Editing a nanobody against a gammaproteobacterial peptidase

A tyrosine, with its flat ring and polar tip, sits on a strand of the target, a peptidase from Gammaproteobacteria, in a site that also takes in helices and loops.

Target sequence: MFKGWRYVYFTALWLAVAGQAAAHDLSHDEALKLHKKGKILSSQTFIDHALERHPKARLLELELEKKHHRYIYEVELLTVHGQVRELKFDASSGELLEDEEDD

Starting nanobody (VHH): QVQLVESGGGLVQAGGSLRLSCAASGFTYGYQTTHWYRQAPGKEREWVAAISTGSGVTHYADSVKGRFTISRDNAKNTVYLQMNSLKPEDTAVYYCNVQEILFFFYVEDYWGQGTQVTVSS

A model of the two together, with the target as the first chain:
């Protein structure tokens, strides 16, 4: 009987810890938990602001990111001219932080 | 099953009016902004108007501003485009479009099949 089972289990645990929740994006469940705790505003708030600024655009991608002690909600839009815009909001205050071409 | 059904298109004389409807059903999480687009033969699809589901804020293309009014009946889950002072240049197939946010982050895009508007001089 081999020691490979302990090694395989250890590598799987490493991948799970390294990969998912902390580095770039929060999960749906994490976002809901933060919202229920009053730590972040609803996604509707940021989406409404983004589309008010860019009313002809369509949503492409939505993300919630933790950066130090801030939560950043990111909205990617596609304009009618094929340009991609990226907006970033402070998810707690609703403040628009960035509205840039994402090329 | 998500469905968008446009209706209210037809033939009308210049200066006339039509009201288009976009009836939405089958959404799990609701949808955000309803857009109207139009496409004339041989032309690119062009954006016409939008209404935000949350705030109810409306937006219009310059070519239709002051003539068209977008509105929403929440009880019927239906968006309307009231088109007044119609011109031959408004002749097109009109499409409604909505986007649904799934699982907080996932965006799904839905289009109706279109309704024909023909404005004769």
């Amino acid at each position: 009987m081999f020691k490979g089972w302990r090694y395989v289990y250890f590598t799987a645990l490493w991948l799970a810890v390294a990969g998912q929740a902390a580095a770039h994006d929060l999960s749906h469940d994490e976002a809901l938990k933060l919202h229920k705790k009053g730590k972040i505003l609803s996604s509707q708030t940021f989406i409404d602001h983004a589309l008010e600024r860019h009313p002809k655009a369509r949503l492409l991608e939505l993300e919630l990111e933790k950066k130090h002690h801030r939560y950043i909600y990111e909205v990617e839009l596609l304009t009618v001219h094929g340009q991609v815009r990226e907006l970033k909001f402070d998810a707690s205050s609703g403040e628009l932080l960035e509205d840039e071409e994402d090329d | 099953q998500v469905q968008l059904v446009e209706s209210g298109g037809g033939l009308v004389q210049a200066g006339g009016s039509l009201r288009l409807s976009c009836a939405a059903s089958g959404f799990t999480y609701g949808y955000q902004t309803t857009h109207w687009y139009r496409q004339a033969p041989g032309k690119e699809r062009e954006w016409v108007a939008a209404i935000s589901t949350g705030s109810g804020v409306t937006h219009y293309a310059d070519s239709v501003k002051g003539r068209f009014t977008i509105s929403r009946d929440n009880a019927k889950n239906t968006v309307y485009l009231q088109m007044n002072s119609l011109k031959p240049e408004d002749t097109a197939v009109y499409y409604c479009n909505v986007q649904e946010i799934l699982f907080f982050f996932y965006v799904e895009d839905y289009w109706g099949q279109g309704t024909q508007v023909t404005v004769s001089s």

Structures and the effects of edits alike are inferred from a computer model rather than measured. Numbering runs sequentially along each chain, not by an antibody scheme. Each mutant is made from the template, the best design so far.

What does V57->L in CDR2 do?

Result: Computed binding goes up. The starting nanobody has no reliable placement, whereas this mutant settles with L57 against target E52. The longer side chain may reach the glutamate more easily. This becomes the template.

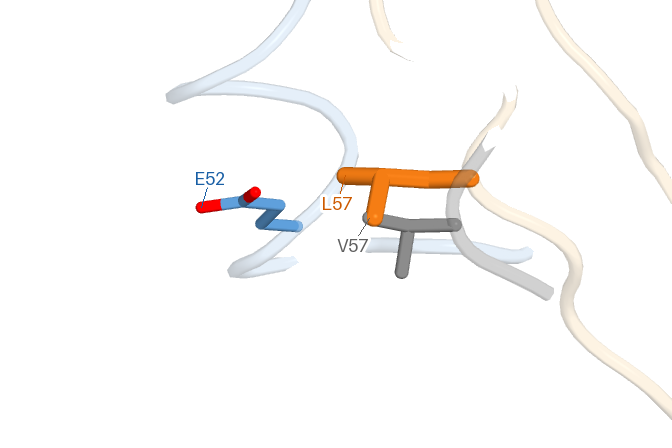
V57->L beside target E52, with the old side chain gray, the new one orange and target residues blue. Here and below, any dashes link polar atoms that lie close in one sampled model; the text counts only contacts that most of the models share.

How do S52->F in CDR2 and F104->L in CDR3 fare?

Result: Predicted affinity is lower, and the template stays. Binder S52 only grazes target D48, while F104 lies against target A31, H35, I40, S42 and S43. The mutant cannot be placed reliably; either crowding at 52 or loss of the ring at 104 could be responsible.

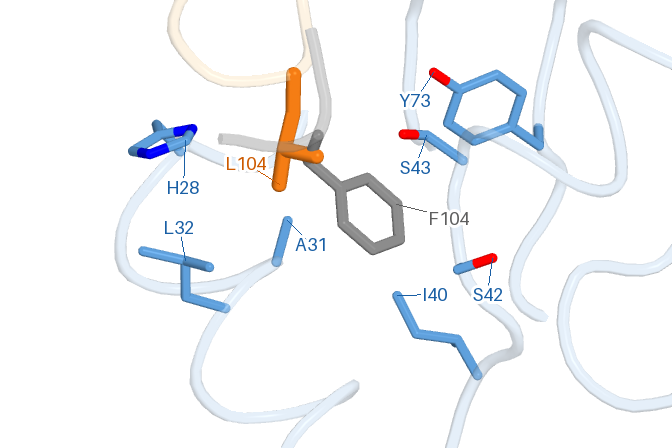
F104->L near target A31, I40, S43 and Y73.

What follows from F105->W in CDR3?

Result: The calculation disfavors it, so F105 remains. That phenylalanine fits among target H28, A31, L62, E63, L64 and Y73. Tryptophan leaves the docking uncertain, suggesting that its larger ring system fits this space poorly.

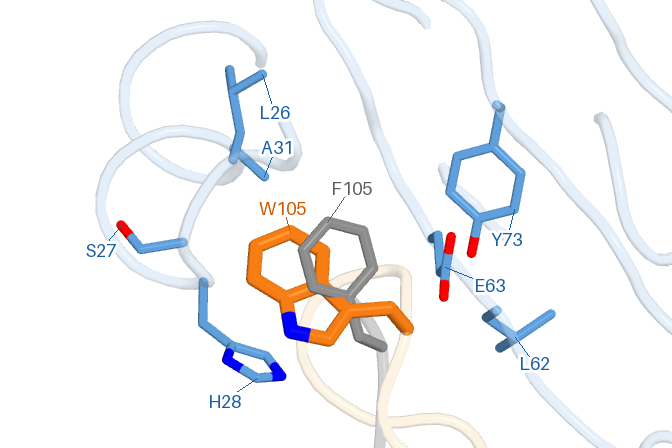
F105->W laid onto the template's pose, near target H28, A31, L62 and Y73.

What about S55->T in CDR2 with F104->Y, F105->I and Y106->G in CDR3?

Result: Computed binding goes down, and nothing is kept. In the template, the S55 backbone hydrogen-bonds to target D48, both phenylalanines meet target A31 and its surroundings, and Y106 has no steady partner. The mutant has no dependable pose. Changing adjacent aromatics together may unsettle the loop, but no edit can be singled out.

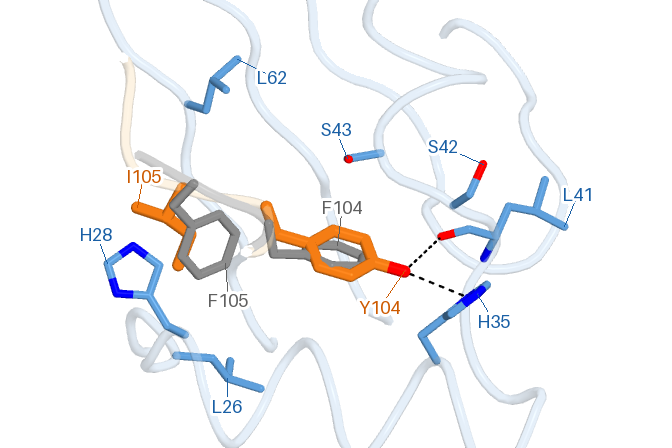
F104->Y and F105->I near target H28, H35, S43 and L62.

How does CDR3 respond to Q99->I and Y106->T?

Result: Predicted affinity is far lower, so the template stands. Binder Q99 rests on target R58 and L59 and hydrogen-bonds to the L59 backbone. An isoleucine side chain cannot make that bond, which may explain why no clear pose emerges, although Y106 could matter indirectly.

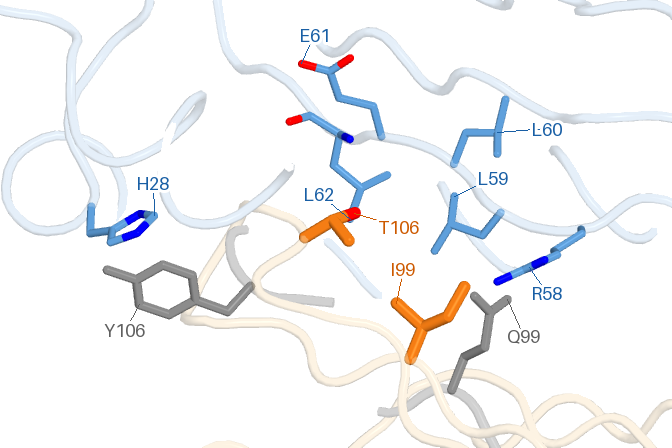
Q99->I and Y106->T near target H28, R58 and L59.

What happens with I101->S in CDR3?

Result: This edit is disfavored by the calculation and dropped. Binder I101 covers a hydrophobic patch formed by target I47, L59 and L62. Small, polar serine gives no settled placement, probably because it cannot cover those greasy side chains.

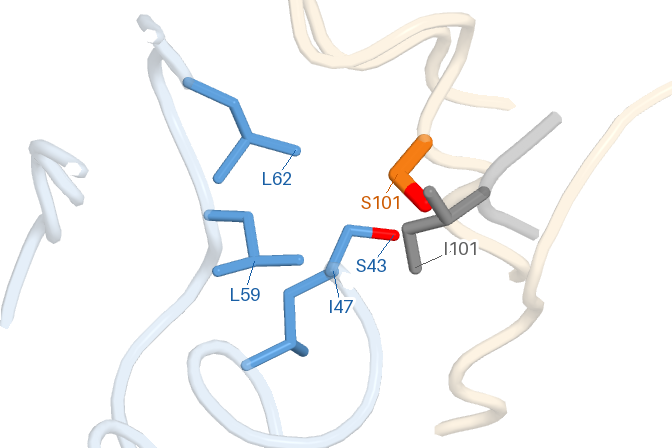
I101->S near target S43, I47, L59 and L62.

What is the effect of G54->V, S55->R and H59->Y in CDR2 with F104->I?

Result: Computed binding falls, and the template is unchanged. Binder G54 and S55 sit by target D48, and H59 leans on target E52 and P55. All become bulkier while position 104 loses its ring. With no trustworthy pose for the mutant, these effects cannot be separated.

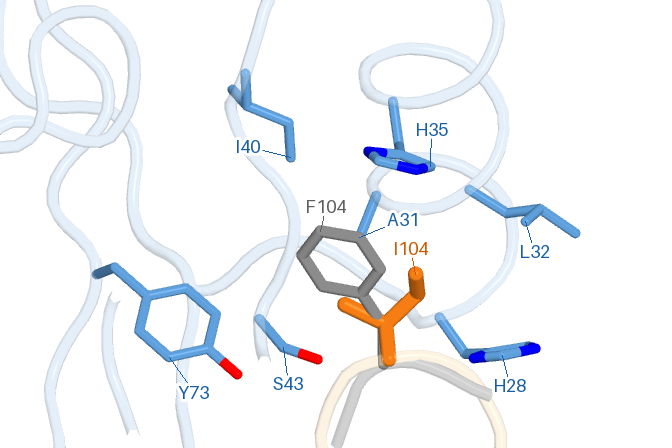
F104->I near target A31, H35, I40 and Y73.

How does T33->I in CDR1 combine with S52->T, I101->L and F104->Y?

Result: Predicted affinity is far higher, and all four edits enter the template. Binder I33 keeps threonine's contact with target L51 and extends to L59. Binder Y104 occupies the old ring's site, adds packing against target Y73 and hydrogen-bonds to the target L41 backbone, while its own backbone gains a bond to target S43.

Binder T52 only brushes the target, and L101 retains just target I47. Added hydrophobic cover and a satisfied hydroxyl plausibly help, but F104->Y also appears in an earlier disfavored mutant and is not isolated here.

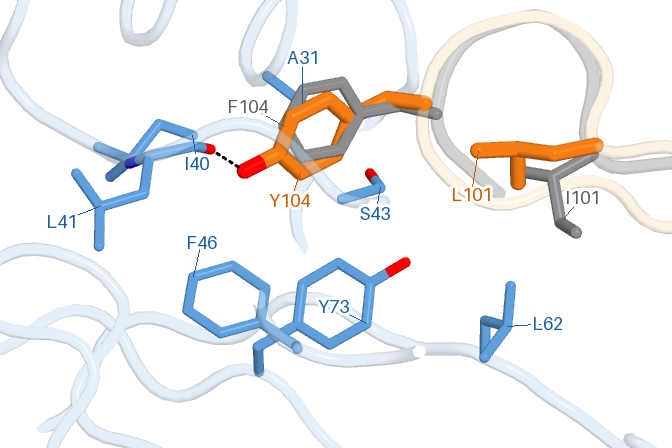
F104->Y and I101->L near target L41, S43, L62 and Y73.

What comes of Y31->F in CDR1 with I33->V, L57->D and Y104->D?

Result: Computed binding drops sharply, and the edits are discarded. Binder Y31 lies along target Q44, I47 and D48, hydrogen-bonding to D48 as phenylalanine cannot. Valine shortens the reach toward target L51 and L59, and the aspartates put charge at packing positions. Any of these could account for the unresolved pose.

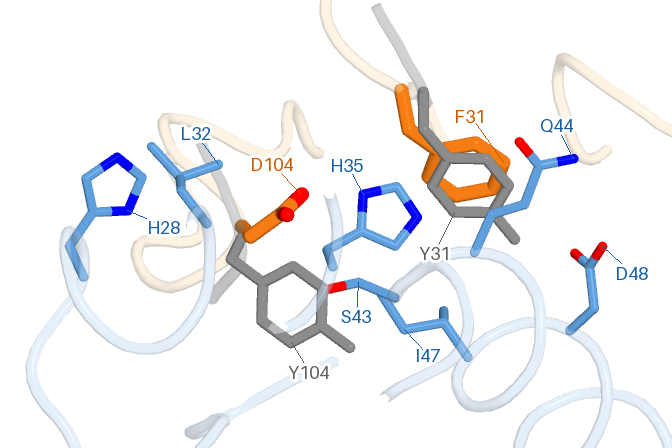
Y104->D and Y31->F laid onto the template's pose, near target H35, S43, Q44 and D48.

How do S55->T and the CDR3 edit F103->G compare with the template?

Result: The calculation favors the pair, and both carry forward. Position 103 gives up ring contact with target H28 and takes over from Y104 in making a backbone hydrogen bond to target S43. Binder T55 loses serine's bond to target D48. Meanwhile F105 gains target L26 and E63, and L101 trades target I47 for S43. Glycine's flexibility may let the loop seat better.

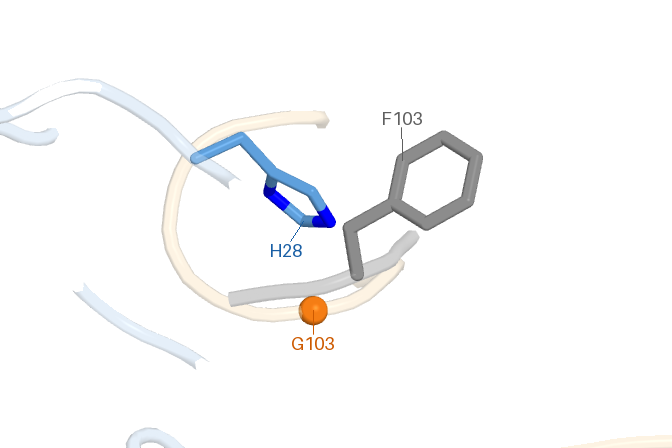
F103->G beside target H28.

What do Y31->L, H59->I and Y104->M do together?

Result: Predicted affinity is much lower, so the template holds. The nanobody shifts, and M104 meets target S27 and H28, leaving the tyrosine's pocket and hydrogen bonds behind. Binder L31 loses the bond to target D48. Binder I59 adds target L51, and new hydrogen bonds form elsewhere, but these apparently cannot replace the tyrosines.

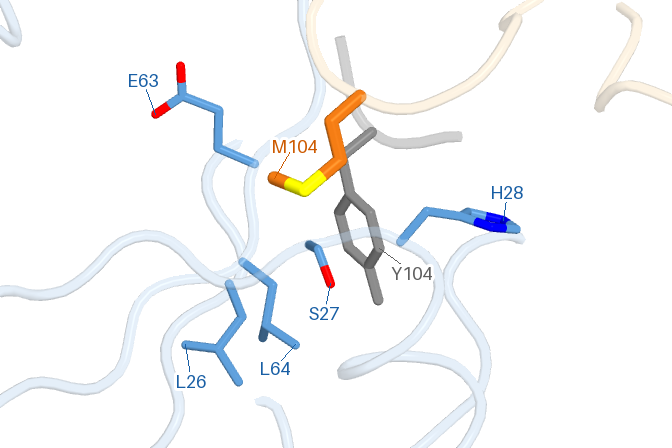
Y104->M near target S27, H28 and E63, with the old binder laid onto the new pose.

What does F105->K change?

Result: Computed binding goes down steeply, and F105 is retained. Lysine forms a salt bridge with target E63 and a hydrogen bond to the L26 backbone, but loses the ring's packing against target A31, L62 and L64. Charge seems a poor match for this partly hydrophobic surface, even with a partner available.

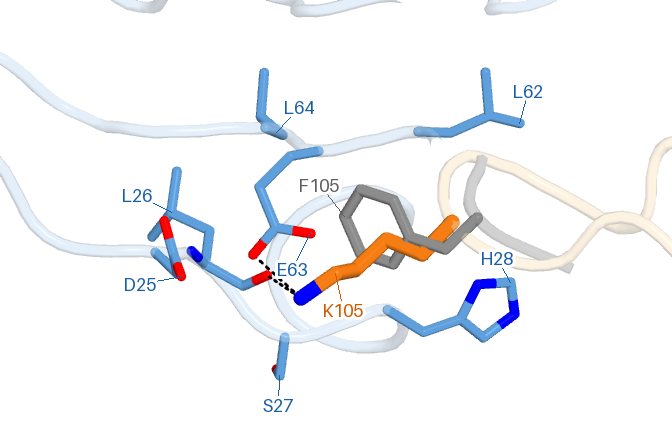
F105->K near target L26, H28, L62 and E63.

What about Y31->H and I33->R with N97->L in CDR3?

Result: The mutant is strongly disfavored by the calculation and set aside. It finds no reliable pose. Arginine brings charge to where I33 meets target L51 and L59, a likely penalty, and histidine may not reproduce the bond from Y31 to target D48. Binder N97 only skims target R58, so its part is unclear.

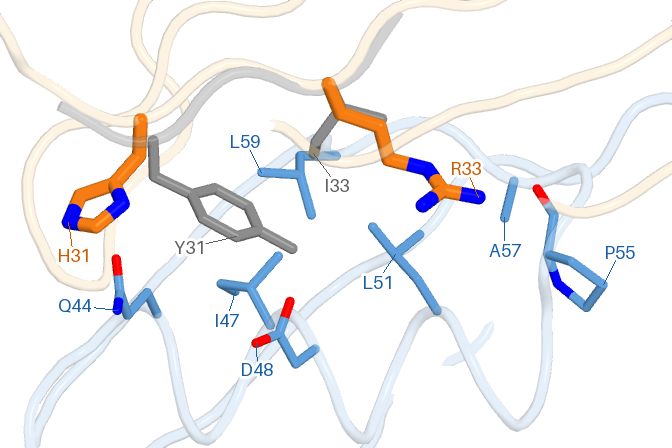
I33->R and Y31->H laid onto the template's pose, near target I47, D48, L51 and L59.

How does CDR3 take L102->V, G103->E, Y104->V and D109->F?

Result: Predicted affinity is far lower, and none is adopted. The docking becomes uncertain. Binder L102 hardly meets target H28, but the other edits remove the flexible glycine at target S43, the tyrosine bonded to target L41 and the aspartate paired with target R58. Each loss could contribute.

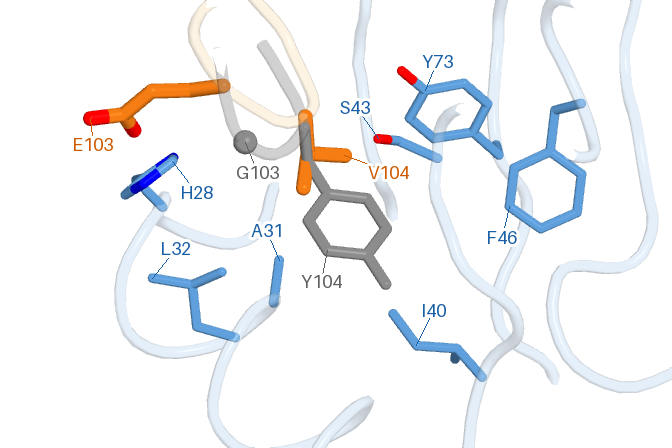
Y104->V and G103->E laid onto the template's pose, near target A31, I40, S43 and Y73.

And L102->W, Y104->R and D109->Q?

Result: Computed binding falls a long way, leaving the template in place. No clear pose is found. Neutral glutamine cannot keep the salt bridge to target R58, arginine may suit the tyrosine's pocket by target A31, L32 and I40 poorly, and tryptophan adds bulk near target H28.

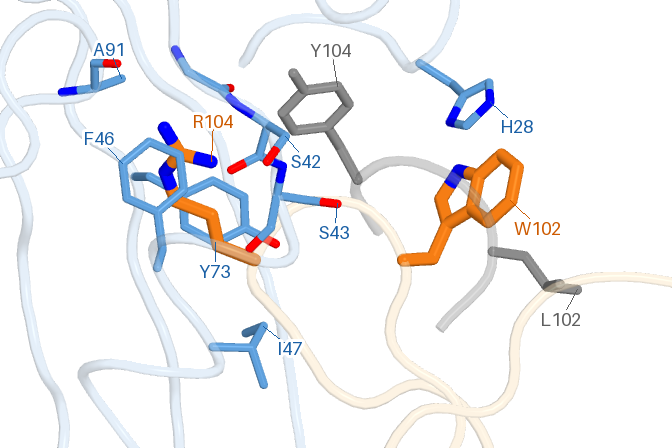
Y104->R and L102->W laid onto the template's pose, near target H28, L41, S43 and Y73.

What happens with F105->V and Y106->H?

Result: Predicted affinity is about the same, so the template stays. Valine keeps only target H28 and E63 from the ring's broad footprint, while histidine rests on target H28 as Y106 does. The contacts do not explain why so much lost packing costs so little.

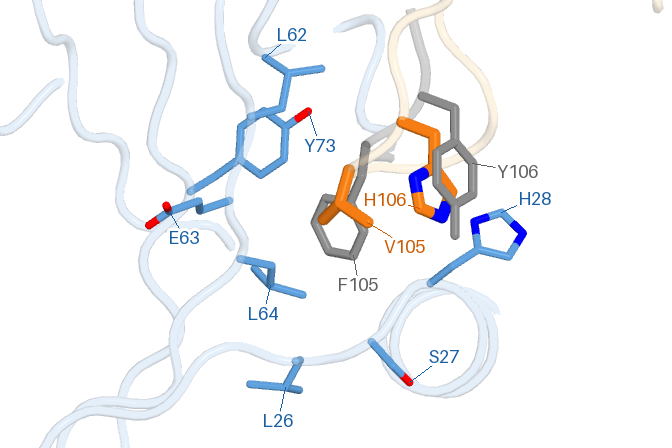
F105->V and Y106->H near target H28, L62 and E63.

What is the effect of Y29->D in CDR1 with E100->N and L102->I in CDR3?

Result: Computed binding goes up, and this mutant becomes the template. Positions 29 and 100 have no lasting target contact before or after, and 102 still only grazes target H28. Elsewhere, binder L101 gains target L62 but loses S43, F105 gains target Y73, and Y31 loses packing against target D48. Direct contacts do not explain the gain, which may reflect loop shape.

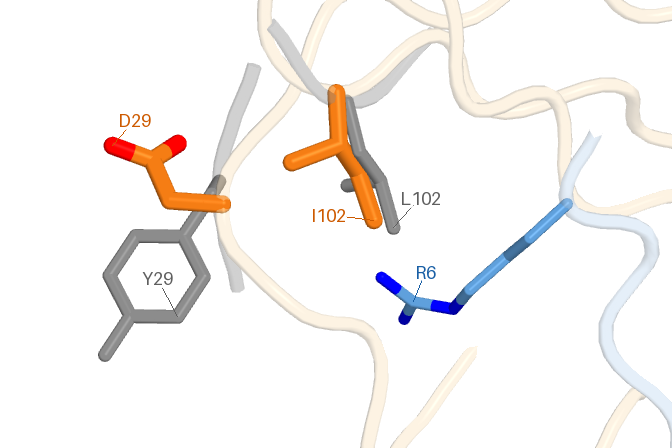
L102->I and Y29->D, shown with target R6.

How do I33->F, L101->I and Y104->T fare?

Result: The calculation strongly disfavors them, and they are not kept. Binder F33 adds target I47 and I101 adds target L59, but T104 touches only target A31 and Y73, losing tyrosine's hydrogen bonds to target H35 and L41. Binder F105 also loses target Y73. The underfilled pocket probably outweighs the added packing.

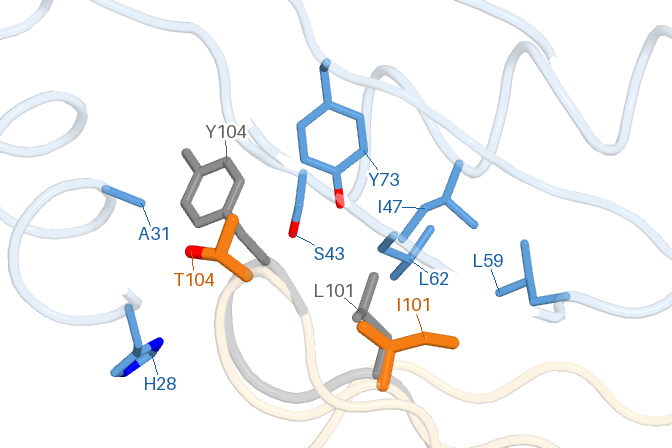
Y104->T and L101->I near target A31, I47, L59 and Y73.

The best design overall carries Y29->D, T33->I, S52->T, S55->T, V57->L, E100->N, I101->L, L102->I, F103->G and F104->Y. Its predicted affinity is far higher than that of the starting nanobody, and its interface is modelled with confidence.

Final sequence: QVQLVESGGGLVQAGGSLRLSCAASGFTDGYQITHWYRQAPGKEREWVAAITTGTGLTHYADSVKGRFTISRDNAKNTVYLQMNSLKPEDTAVYYCNVQNLIGYFYVEDYWGQGTQVTVSS

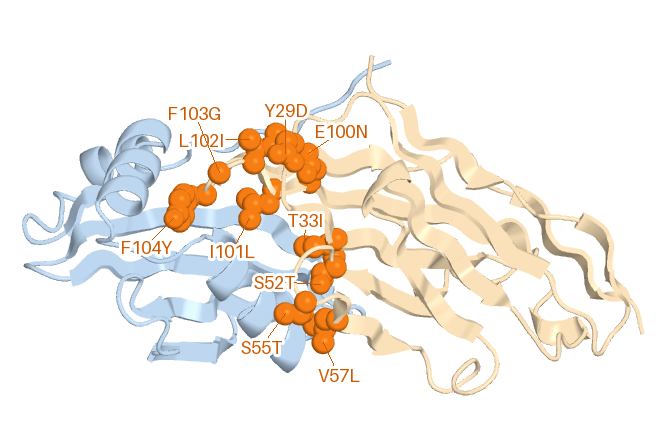
The final complex, with the target pale blue, the binder pale orange and side chains that differ from the start as orange spheres.

The predictions favor a binder centered on CDR3, with tyrosine at 104 lying among target A31, L32, I40 and Y73 and hydrogen-bonding to target H35 and the L41 backbone. Beside it, glycine at 103 bonds to target S43, and phenylalanine at 105 spans target H28, L62 and L64, although valine is tolerated there alongside H106. Aliphatic side chains at 33 and 101 cover target I47, L51, L59 and L62. Polar links complete the favored interface: binder Y31 to target D48, Q99 to the target L59 backbone, E108 to target R6 and D109 to target R58.

Single edits argue against tryptophan or lysine at 105 and serine at 101. With less certainty, because the edits come in groups, the predictions also disfavor a nonaromatic residue at 104, charge at 33, and giving up the polar partners at 31, 99 and 109.